# Mutating a minibinder against a bacterial NmrA-like domain-containing protein

The target was a bacterial NmrA-like domain-containing protein, of which the sequence below may be a single domain. The modelled binding site spanned β-strands and their neighbouring helices and loops.

Target sequence: MDFDCGRMGNLEGVFIADTEDVEYLVNNKISVYFGEVLGKHSEISGCVAESEIKQITTDENVIKIVEEYGLNSGYNPFEYTLCTSETEDVPDNGVDWDDCMVQDYIDFKRKGIIPGFYKEEYEVWLKNNNQK

Starting design, a 71-residue minibinder: GPPSPSSAAARAAANGGKLLALFLSGFMSRRVLRRFLRRTRRVIRLAEERGESEEDIRALKAVYEATRRVQ

A model of the two together, with the target as the first chain:
Amino acid sequence: MDFDCGRMGNLEGVFIADTEDVEYLVNNKISVYFGEVLGKHSEISGCVAESEIKQITTDENVIKIVEEYGLNSGYNPFEYTLCTSETEDVPDNGVDWDDCMVQDYIDFKRKGIIPGFYKEEYEVWLKNNNQK
Amino acid sequence: GPPSPSSAAARAAANGGKLLALFLSGFMSRRVLRRFLRRTRRVIRLAEERGESEEDIRALKAVYEATRRVQ
């Protein structure tokens, strides 16, 4: 494959996430739109490869302390928006997924949760499509 | 738009099934990792000076050591 997410190359972060959400992110070709985080002339988007996320620890007490002291920093891919044009099988269901965080999309795919901001649009879509 | 109940902050309160992760794309600059280590060491030092919970101090030191090993 010729494409790579290579120009994500100087992004770094230390963050907390659900272990299964990270597995989902890496395994399902979910493209993250970071925008112009590296400068005005370049928009950065791409998939996060398995080699680009490393586990520091899963110890619950350690994680709680990191949160209490606000030690996380840098870029957290889950808090950036979904790039639907580079992500496979994004549903056309009334939700504008390009306006949603990656975390919201993964919560939908893994748990069926619709982002609250789009709940009314989704319900209209359901009514218009319930006979198909 | 407004944050959802599943936002990172809300999920931190639940705590089960989580990991502390390092995201590094491309060349490894390590500036964020070094900042994390410095901030953690400073928090340890302040906690010891203030006589905070020994359990909390032990967890902070565990964070520091686990993070150093990722390098």

Every gain, loss and unchanged result described here, like every structure, was estimated by computation rather than measured. Each mutation was made in the binder, on the best design so far.

## Thr67Val

Thr67 lay in the binder's third helix. The starting design could not be placed reliably on the target, so this residue had no assignable contacts. Replacing it with valine left predicted binding about the same. Exchanging a hydroxyl for a methyl group did not settle the placement, and the mutation was dropped.

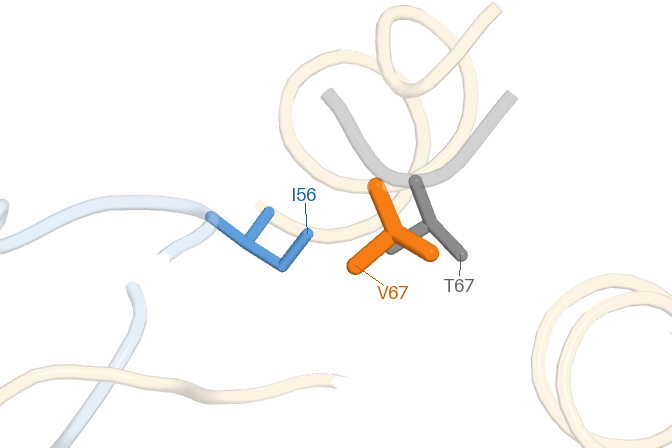
Thr67Val near target Ile56, with the old side chain in gray, the new one in orange and the target residue in blue. The close-ups each come from a single predicted structure, whose polar contacts are dashed; a bond that most other predictions lack is treated as absent in the text.

## Arg11Val

Valine next replaced Arg11 in the first helix, whose partners were equally unknown. The mutant was level with the starting design by the score. Its position on the target remained uncertain, leaving no contacts to interpret, and arginine stayed.

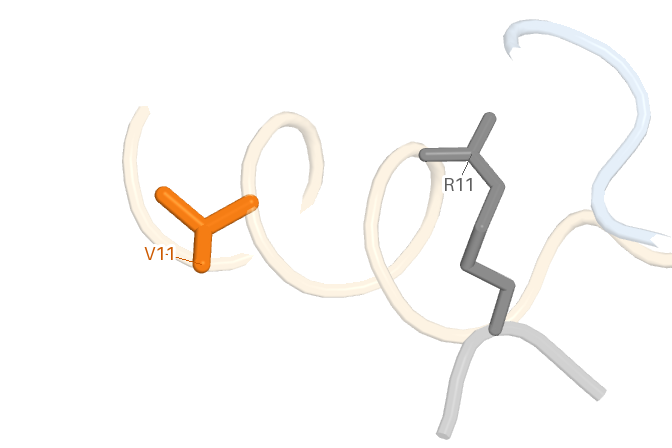
Arg11Val, with the old binder laid onto the new pose and no target residue close enough to draw.

## Ala59Leu

Ala59, a third-helix residue also without defined contacts, became leucine. This mutation was predicted to strengthen binding. The binder now took up a definite position, with Leu59 resting against target Asn61, Val62 and Ile65. Leucine suits a helix and reaches farther than alanine, so it probably provided a hydrophobic anchor on this target helix. The mutant became the best design so far.

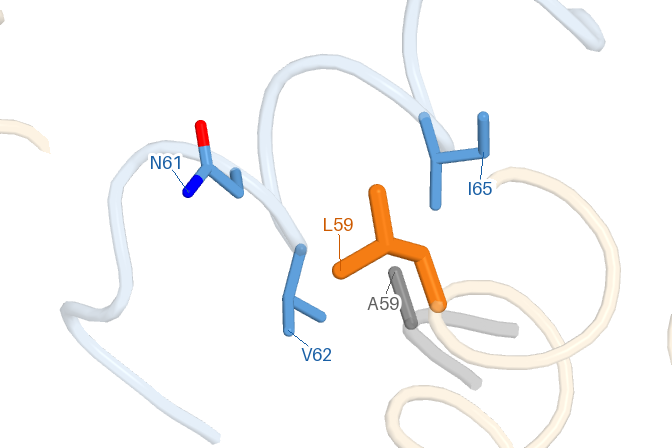
Ala59Leu beside target Asn61, Val62 and Ile65.

## Phe23Tyr

Phe23, on the binder's strand, made a backbone hydrogen bond with target Gly13 and sat in a largely hydrophobic pocket that included target Leu11, Phe15, Phe34, Val48, Tyr75 and Pro77. With tyrosine there, the design was far inferior by the score and lost its reliable placement. Tyrosine adds only a hydroxyl, but burying that group without a hydrogen-bond partner is costly, which may explain the loss. Phenylalanine was retained.

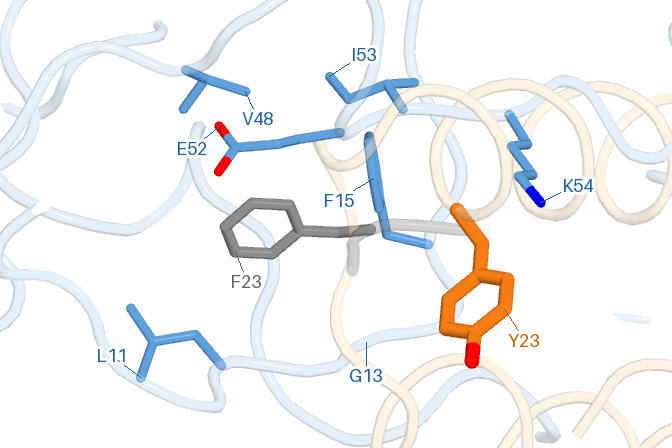
Phe23Tyr laid onto the earlier pose, among target residues including Leu11, Gly13, Phe15 and Val48.

## Phe27Glu

Glutamate replaced Phe27, a loop residue that touched target Phe3 and hydrogen-bonded through its backbone to target Asn10. Binding was predicted to weaken greatly. The mutant had no dependable pose, perhaps because a charged group could not substitute for aromatic packing on an already acidic target. It was discarded.

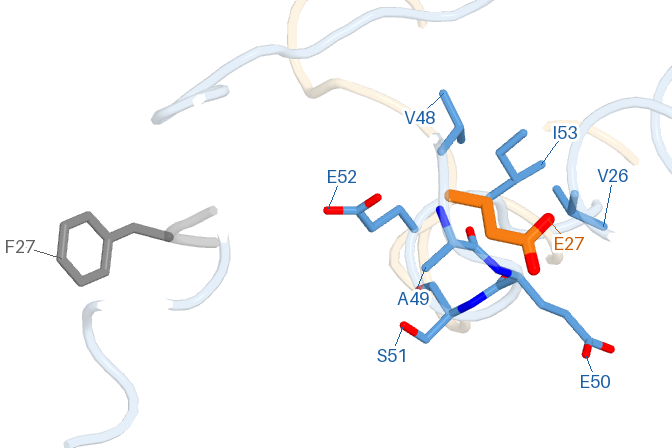
Phe27Glu laid onto the earlier pose, near target Val26 and the stretch from Val48 to Ile53.

## Ser29Asp

Ser29, in the same loop, hydrogen-bonded to target Glu12 before its mutation to aspartate. The score barely distinguished the two designs. Asp29 put a negative charge beside that glutamate, which would ordinarily be unfavorable, although solvent or loop flexibility may have softened the repulsion. Serine stayed.

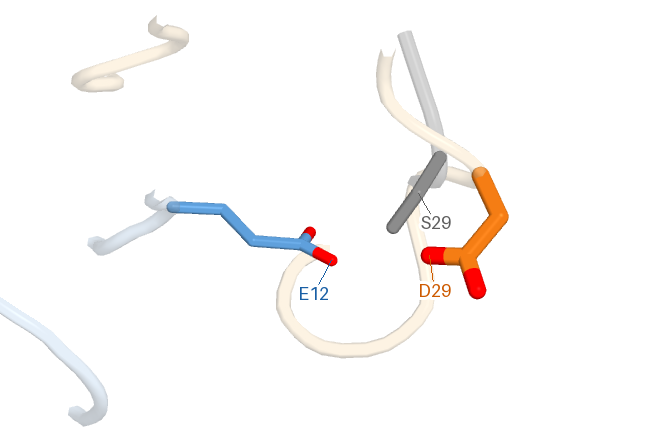
Ser29Asp next to target Glu12.

## Ala14Val

Ala14, in the first helix, had no persistent contact with the target and was changed to valine. Predicted binding was essentially unaltered. Valine found no steady partner either, which probably explained the indifference, although binder Arg39 lost its packing against target Leu71. The mutation was not kept.

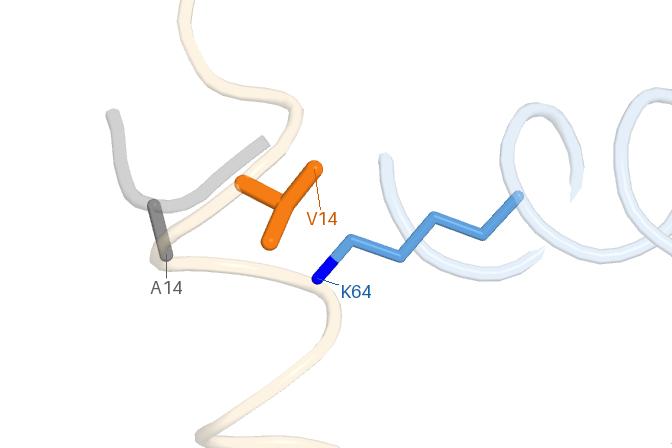
Ala14Val and target Lys64, with the old binder laid onto the new pose.

## Val70His

Near the binder's C-terminus, histidine replaced Val70, which lay against target Ile56. The mutant was comparable by the score. His70 hydrogen-bonded to the backbone of target Gln55, so a polar contact may have roughly repaid the lost hydrophobic one. The best design so far kept valine.

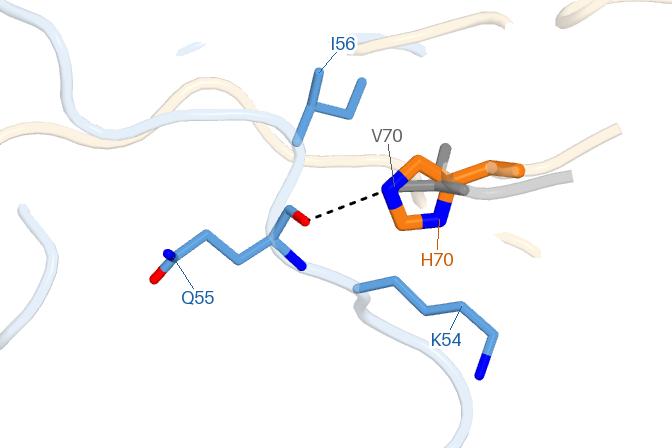
Val70His alongside target Lys54, Gln55 and Ile56.

## Leu59Ile

Leu59, touching target Asn61, Val62 and Ile65 from the third helix, was exchanged for its isomer isoleucine. The exchange was predicted to weaken binding sharply. As with alanine at this position, the binder could not be positioned with confidence. Isoleucine branches closer to the backbone, so leucine's particular shape and reach probably mattered more than hydrophobicity alone. Leucine remained.

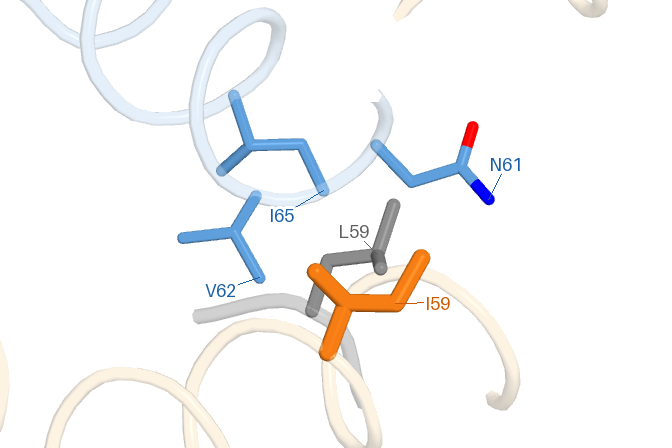
Leu59Ile with target Asn61, Val62 and Ile65.

## Gly26Val

Gly26, in the loop just after the strand, shared a backbone hydrogen bond with target Gly9. Its valine mutant proved far inferior by the score and was set aside. No trustworthy pose emerged. Glycine allows backbone angles and close approaches that valine resists, and the loop may have depended on either.

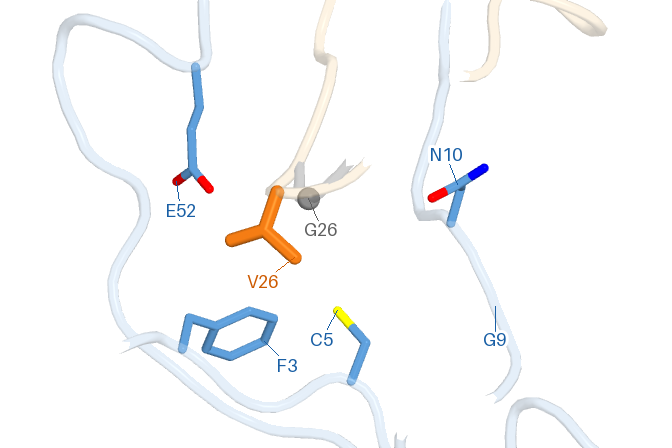
Gly26Val amid target Phe3, Cys5, Gly9, Asn10 and Glu52.

## Arg39Met

From the second helix, Arg39 hydrogen-bonded to the backbone of target Gly70 and Leu71 and leaned against that leucine. Methionine in its place made little difference to predicted binding. Met39 only grazed Leu71, and the contacts did not explain why losing the hydrogen bonds cost so little. Arginine was kept.

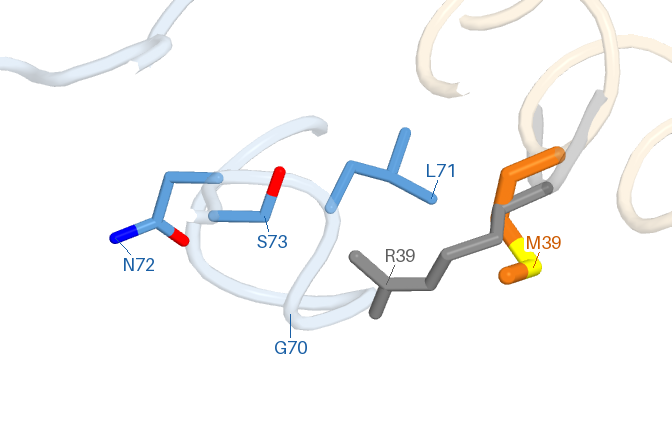
Arg39Met by the target loop from Gly70 to Ser73.

## Leu19Pro

Proline replaced Leu19, which sat just before the binder's strand, paired its backbone with target Ala17 and touched target Ala17, Val22 and Gln55. The mutant was superior by the score.

The pose shifted. Pro19 now made a backbone hydrogen bond with target Thr19, previously the partner of binder Gly17, while binder Ala21 took over the pairing with target Ala17. Binder Leu20 gained contacts with target Ala17 and Asp18, and binder Lys18 left target Ile16. In effect, the strand had slid by two residues. Proline has no backbone NH to donate, so it may have disfavored the old register while still accepting a hydrogen bond in the new one. Leu19Pro was carried forward with Ala59Leu.

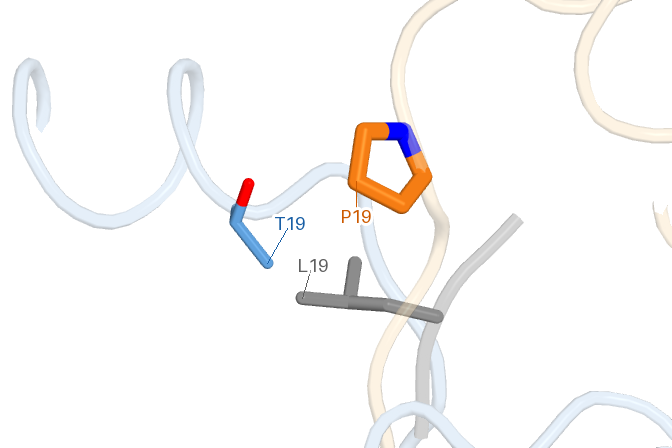
Leu19Pro and target Thr19, with the old binder laid onto the new pose.

## Ala21Phe

Strand residue Ala21, paired with target Ala17 and close against target Gln55 and Thr58, was enlarged to phenylalanine. Binding was predicted to weaken substantially. The ring touched target Ala17, Thr19 and Gln55, but the backbone hydrogen bonds at binder positions 19 and 21 disappeared, along with the packing of binder Leu20. The extra bulk probably pried this end of the strand away, and alanine stayed.

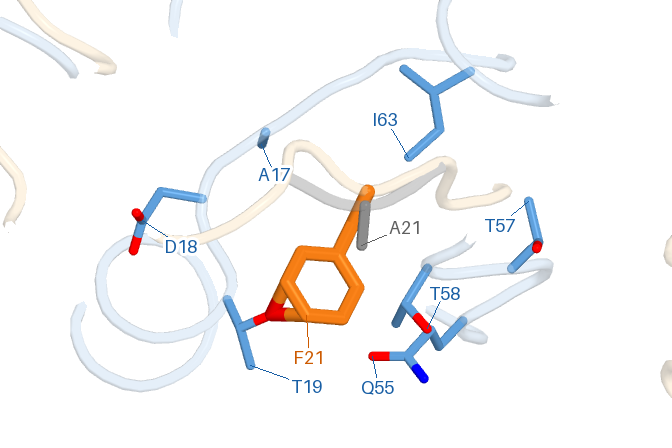
Ala21Phe among target residues including Ala17, Thr19, Gln55 and Thr58.

## Ser25Met

At the strand's other end, Ser25 made a backbone hydrogen bond with target Gly13 and touched target Ile53. Changing it to methionine was predicted to strengthen binding greatly.

Met25 kept the backbone bond and reached target Leu11, Val48, Tyr75 and Pro77, the pocket that binder Phe23 had occupied before the strand slid. A long, flexible, nonpolar side chain probably refilled space that serine left empty. Nearby, binder Phe27 and Met28 gained hydrogen bonds from their backbones to target Glu52, while binder Leu22 lost its packing with target Thr57. This mutant became the best design so far.

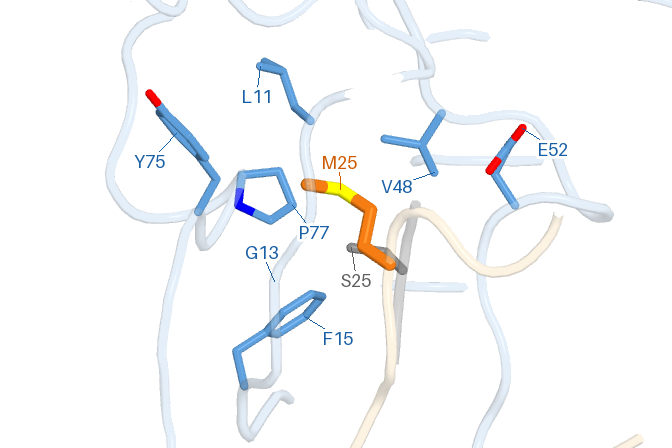
Ser25Met among target residues including Leu11, Val48, Tyr75 and Pro77.

## Phe23Val

In the shifted strand, Phe23 paired its backbone with target Phe15 and contacted target Phe15, Ala17, Thr19, Val22, Ile53 and Gln55. The valine mutant was inferior by the score. It preserved the backbone bond but reached only Phe15 and Ile53, and binder Leu24 lost touch with target Val14. Gains elsewhere, including a salt bridge from binder Arg11 to target Asp107, apparently could not make up for the ring's broad coverage. Phenylalanine was retained.

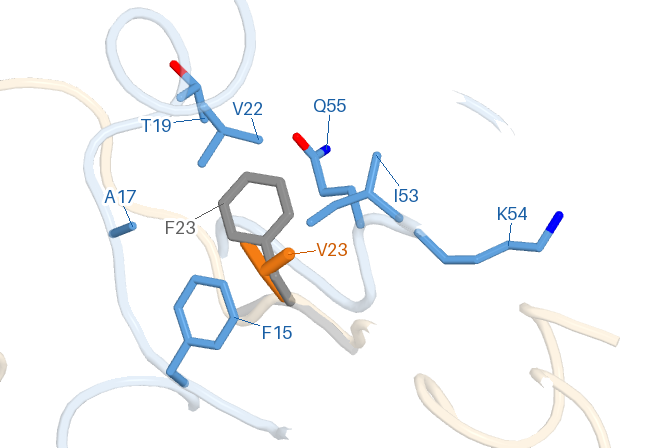
Phe23Val with target residues including Phe15, Ala17, Val22 and Ile53.

## Leu22Met

Methionine replaced strand residue Leu22, which nestled against target Val14, Ile56 and Val66 and made backbone hydrogen bonds with target Ile56 and Thr57. The mutation was predicted to weaken binding. Met22 kept those bonds and added packing with target Ile16 and Thr57, but lost Val66. Binder Phe27 and Met28 also lost contacts with target Glu52. Leucine's compact, branched shape probably fitted this spot more snugly, and it was kept.

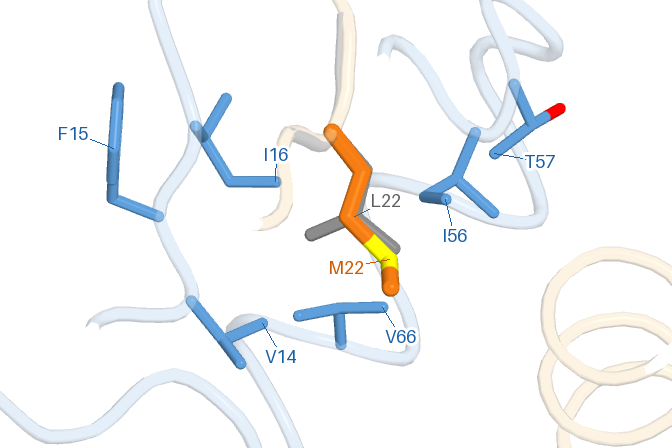
Leu22Met with target residues including Val14, Ile16, Ile56 and Val66.

## Leu60Ile

Leu60, which met target Ile65 and Tyr69 from the third helix, became isoleucine. By the score, the result was inferior. Ile60 touched only Tyr69, although binder Glu52 gained packing with that tyrosine and binder Val63 with target Leu71. Branching next to the backbone may have altered how the helix lay against the target. The mutation was dropped.

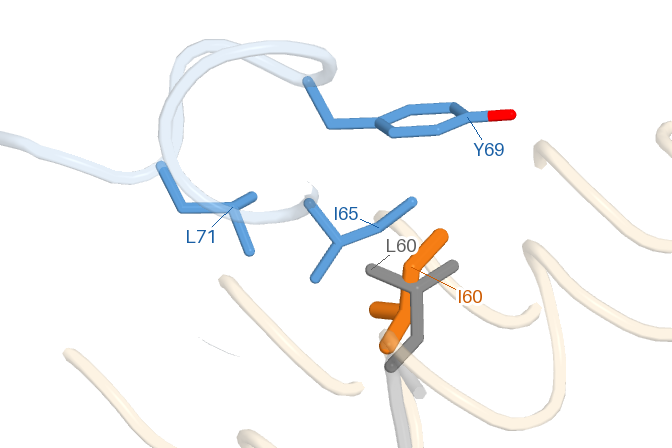
Leu60Ile facing target Ile65, Tyr69 and Leu71.

## Pro19Ile

Pro19, whose backbone hydrogen-bonded to target Thr19 at the entrance to the binder's strand, was changed to isoleucine. Binding was predicted to weaken severely. The pose moved back toward the earlier register, with Ile19 pairing with target Ala17 and binder Gly17 with target Thr19, while binder Ala21 lost its backbone bond. Isoleucine, like leucine, has a backbone NH, which supported the inference that proline helped by selecting the register. Proline stayed.

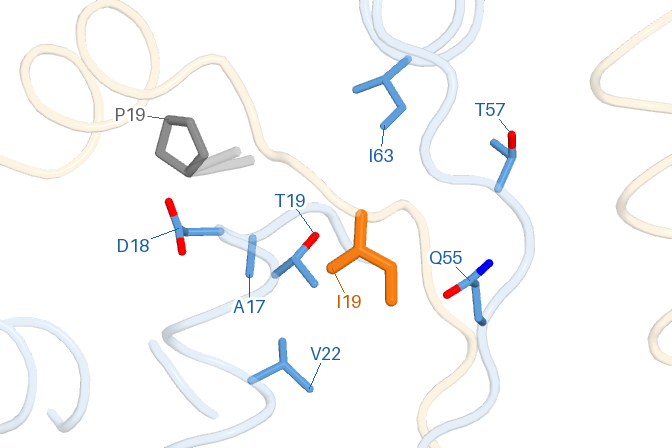
Pro19Ile near target residues including Ala17, Thr19 and Gln55, with the old binder laid onto the new pose.

## The final design

The best design overall combined Ala59Leu, Leu19Pro and Ser25Met. It was far superior to the starting design by the score, and its interface was predicted with confidence.

Final sequence: GPPSPSSAAARAAANGGKPLALFLMGFMSRRVLRRFLRRTRRVIRLAEERGESEEDIRLLKAVYEATRRVQ

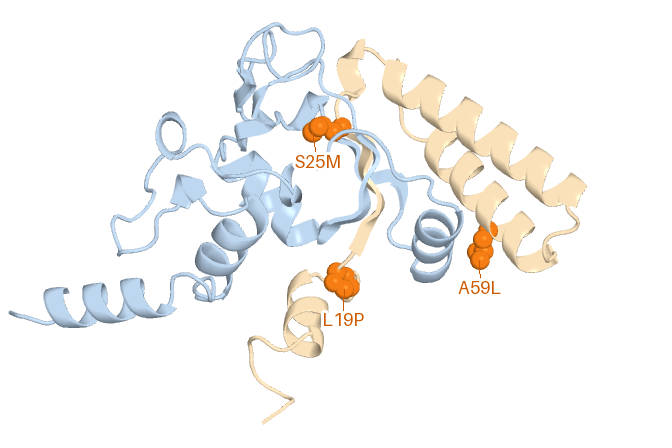
The whole final complex, with the target in pale blue, the binder in pale orange and the side chains from Leu19Pro, Ser25Met and Ala59Leu as orange spheres.

## What this target wants from a binder

The predictions favored a binder strand that hydrogen-bonded to the target's backbone on both sides, along target Gly13 to Thr19 and Glu52 to Thr57. In the binder, they favored proline at 19, apparently to set the register, and a small alanine at 21. Leucine was preferred at 22, a broad phenylalanine ring at 23, and methionine at 25 to reach the pocket lined by target Leu11, Val48, Tyr75 and Pro77. On the binder's third helix, leucines at 59 and 60 best suited the target surface around Ile65.

The predictions argued against bulk at binder position 21, valine at 23, methionine at 22, and isoleucine at 19, 59 or 60. They also disfavored tyrosine at 23, valine at 26 and glutamate at 27, although these were tested only in the earlier register. The mutations tried at 14, 29, 39 and 70 mattered little in that register, and those at 11 and 67 said little because the binder had no settled pose. Overall, the predictions favored intact backbone pairing supported by nonpolar side chains matched in size and shape to each site.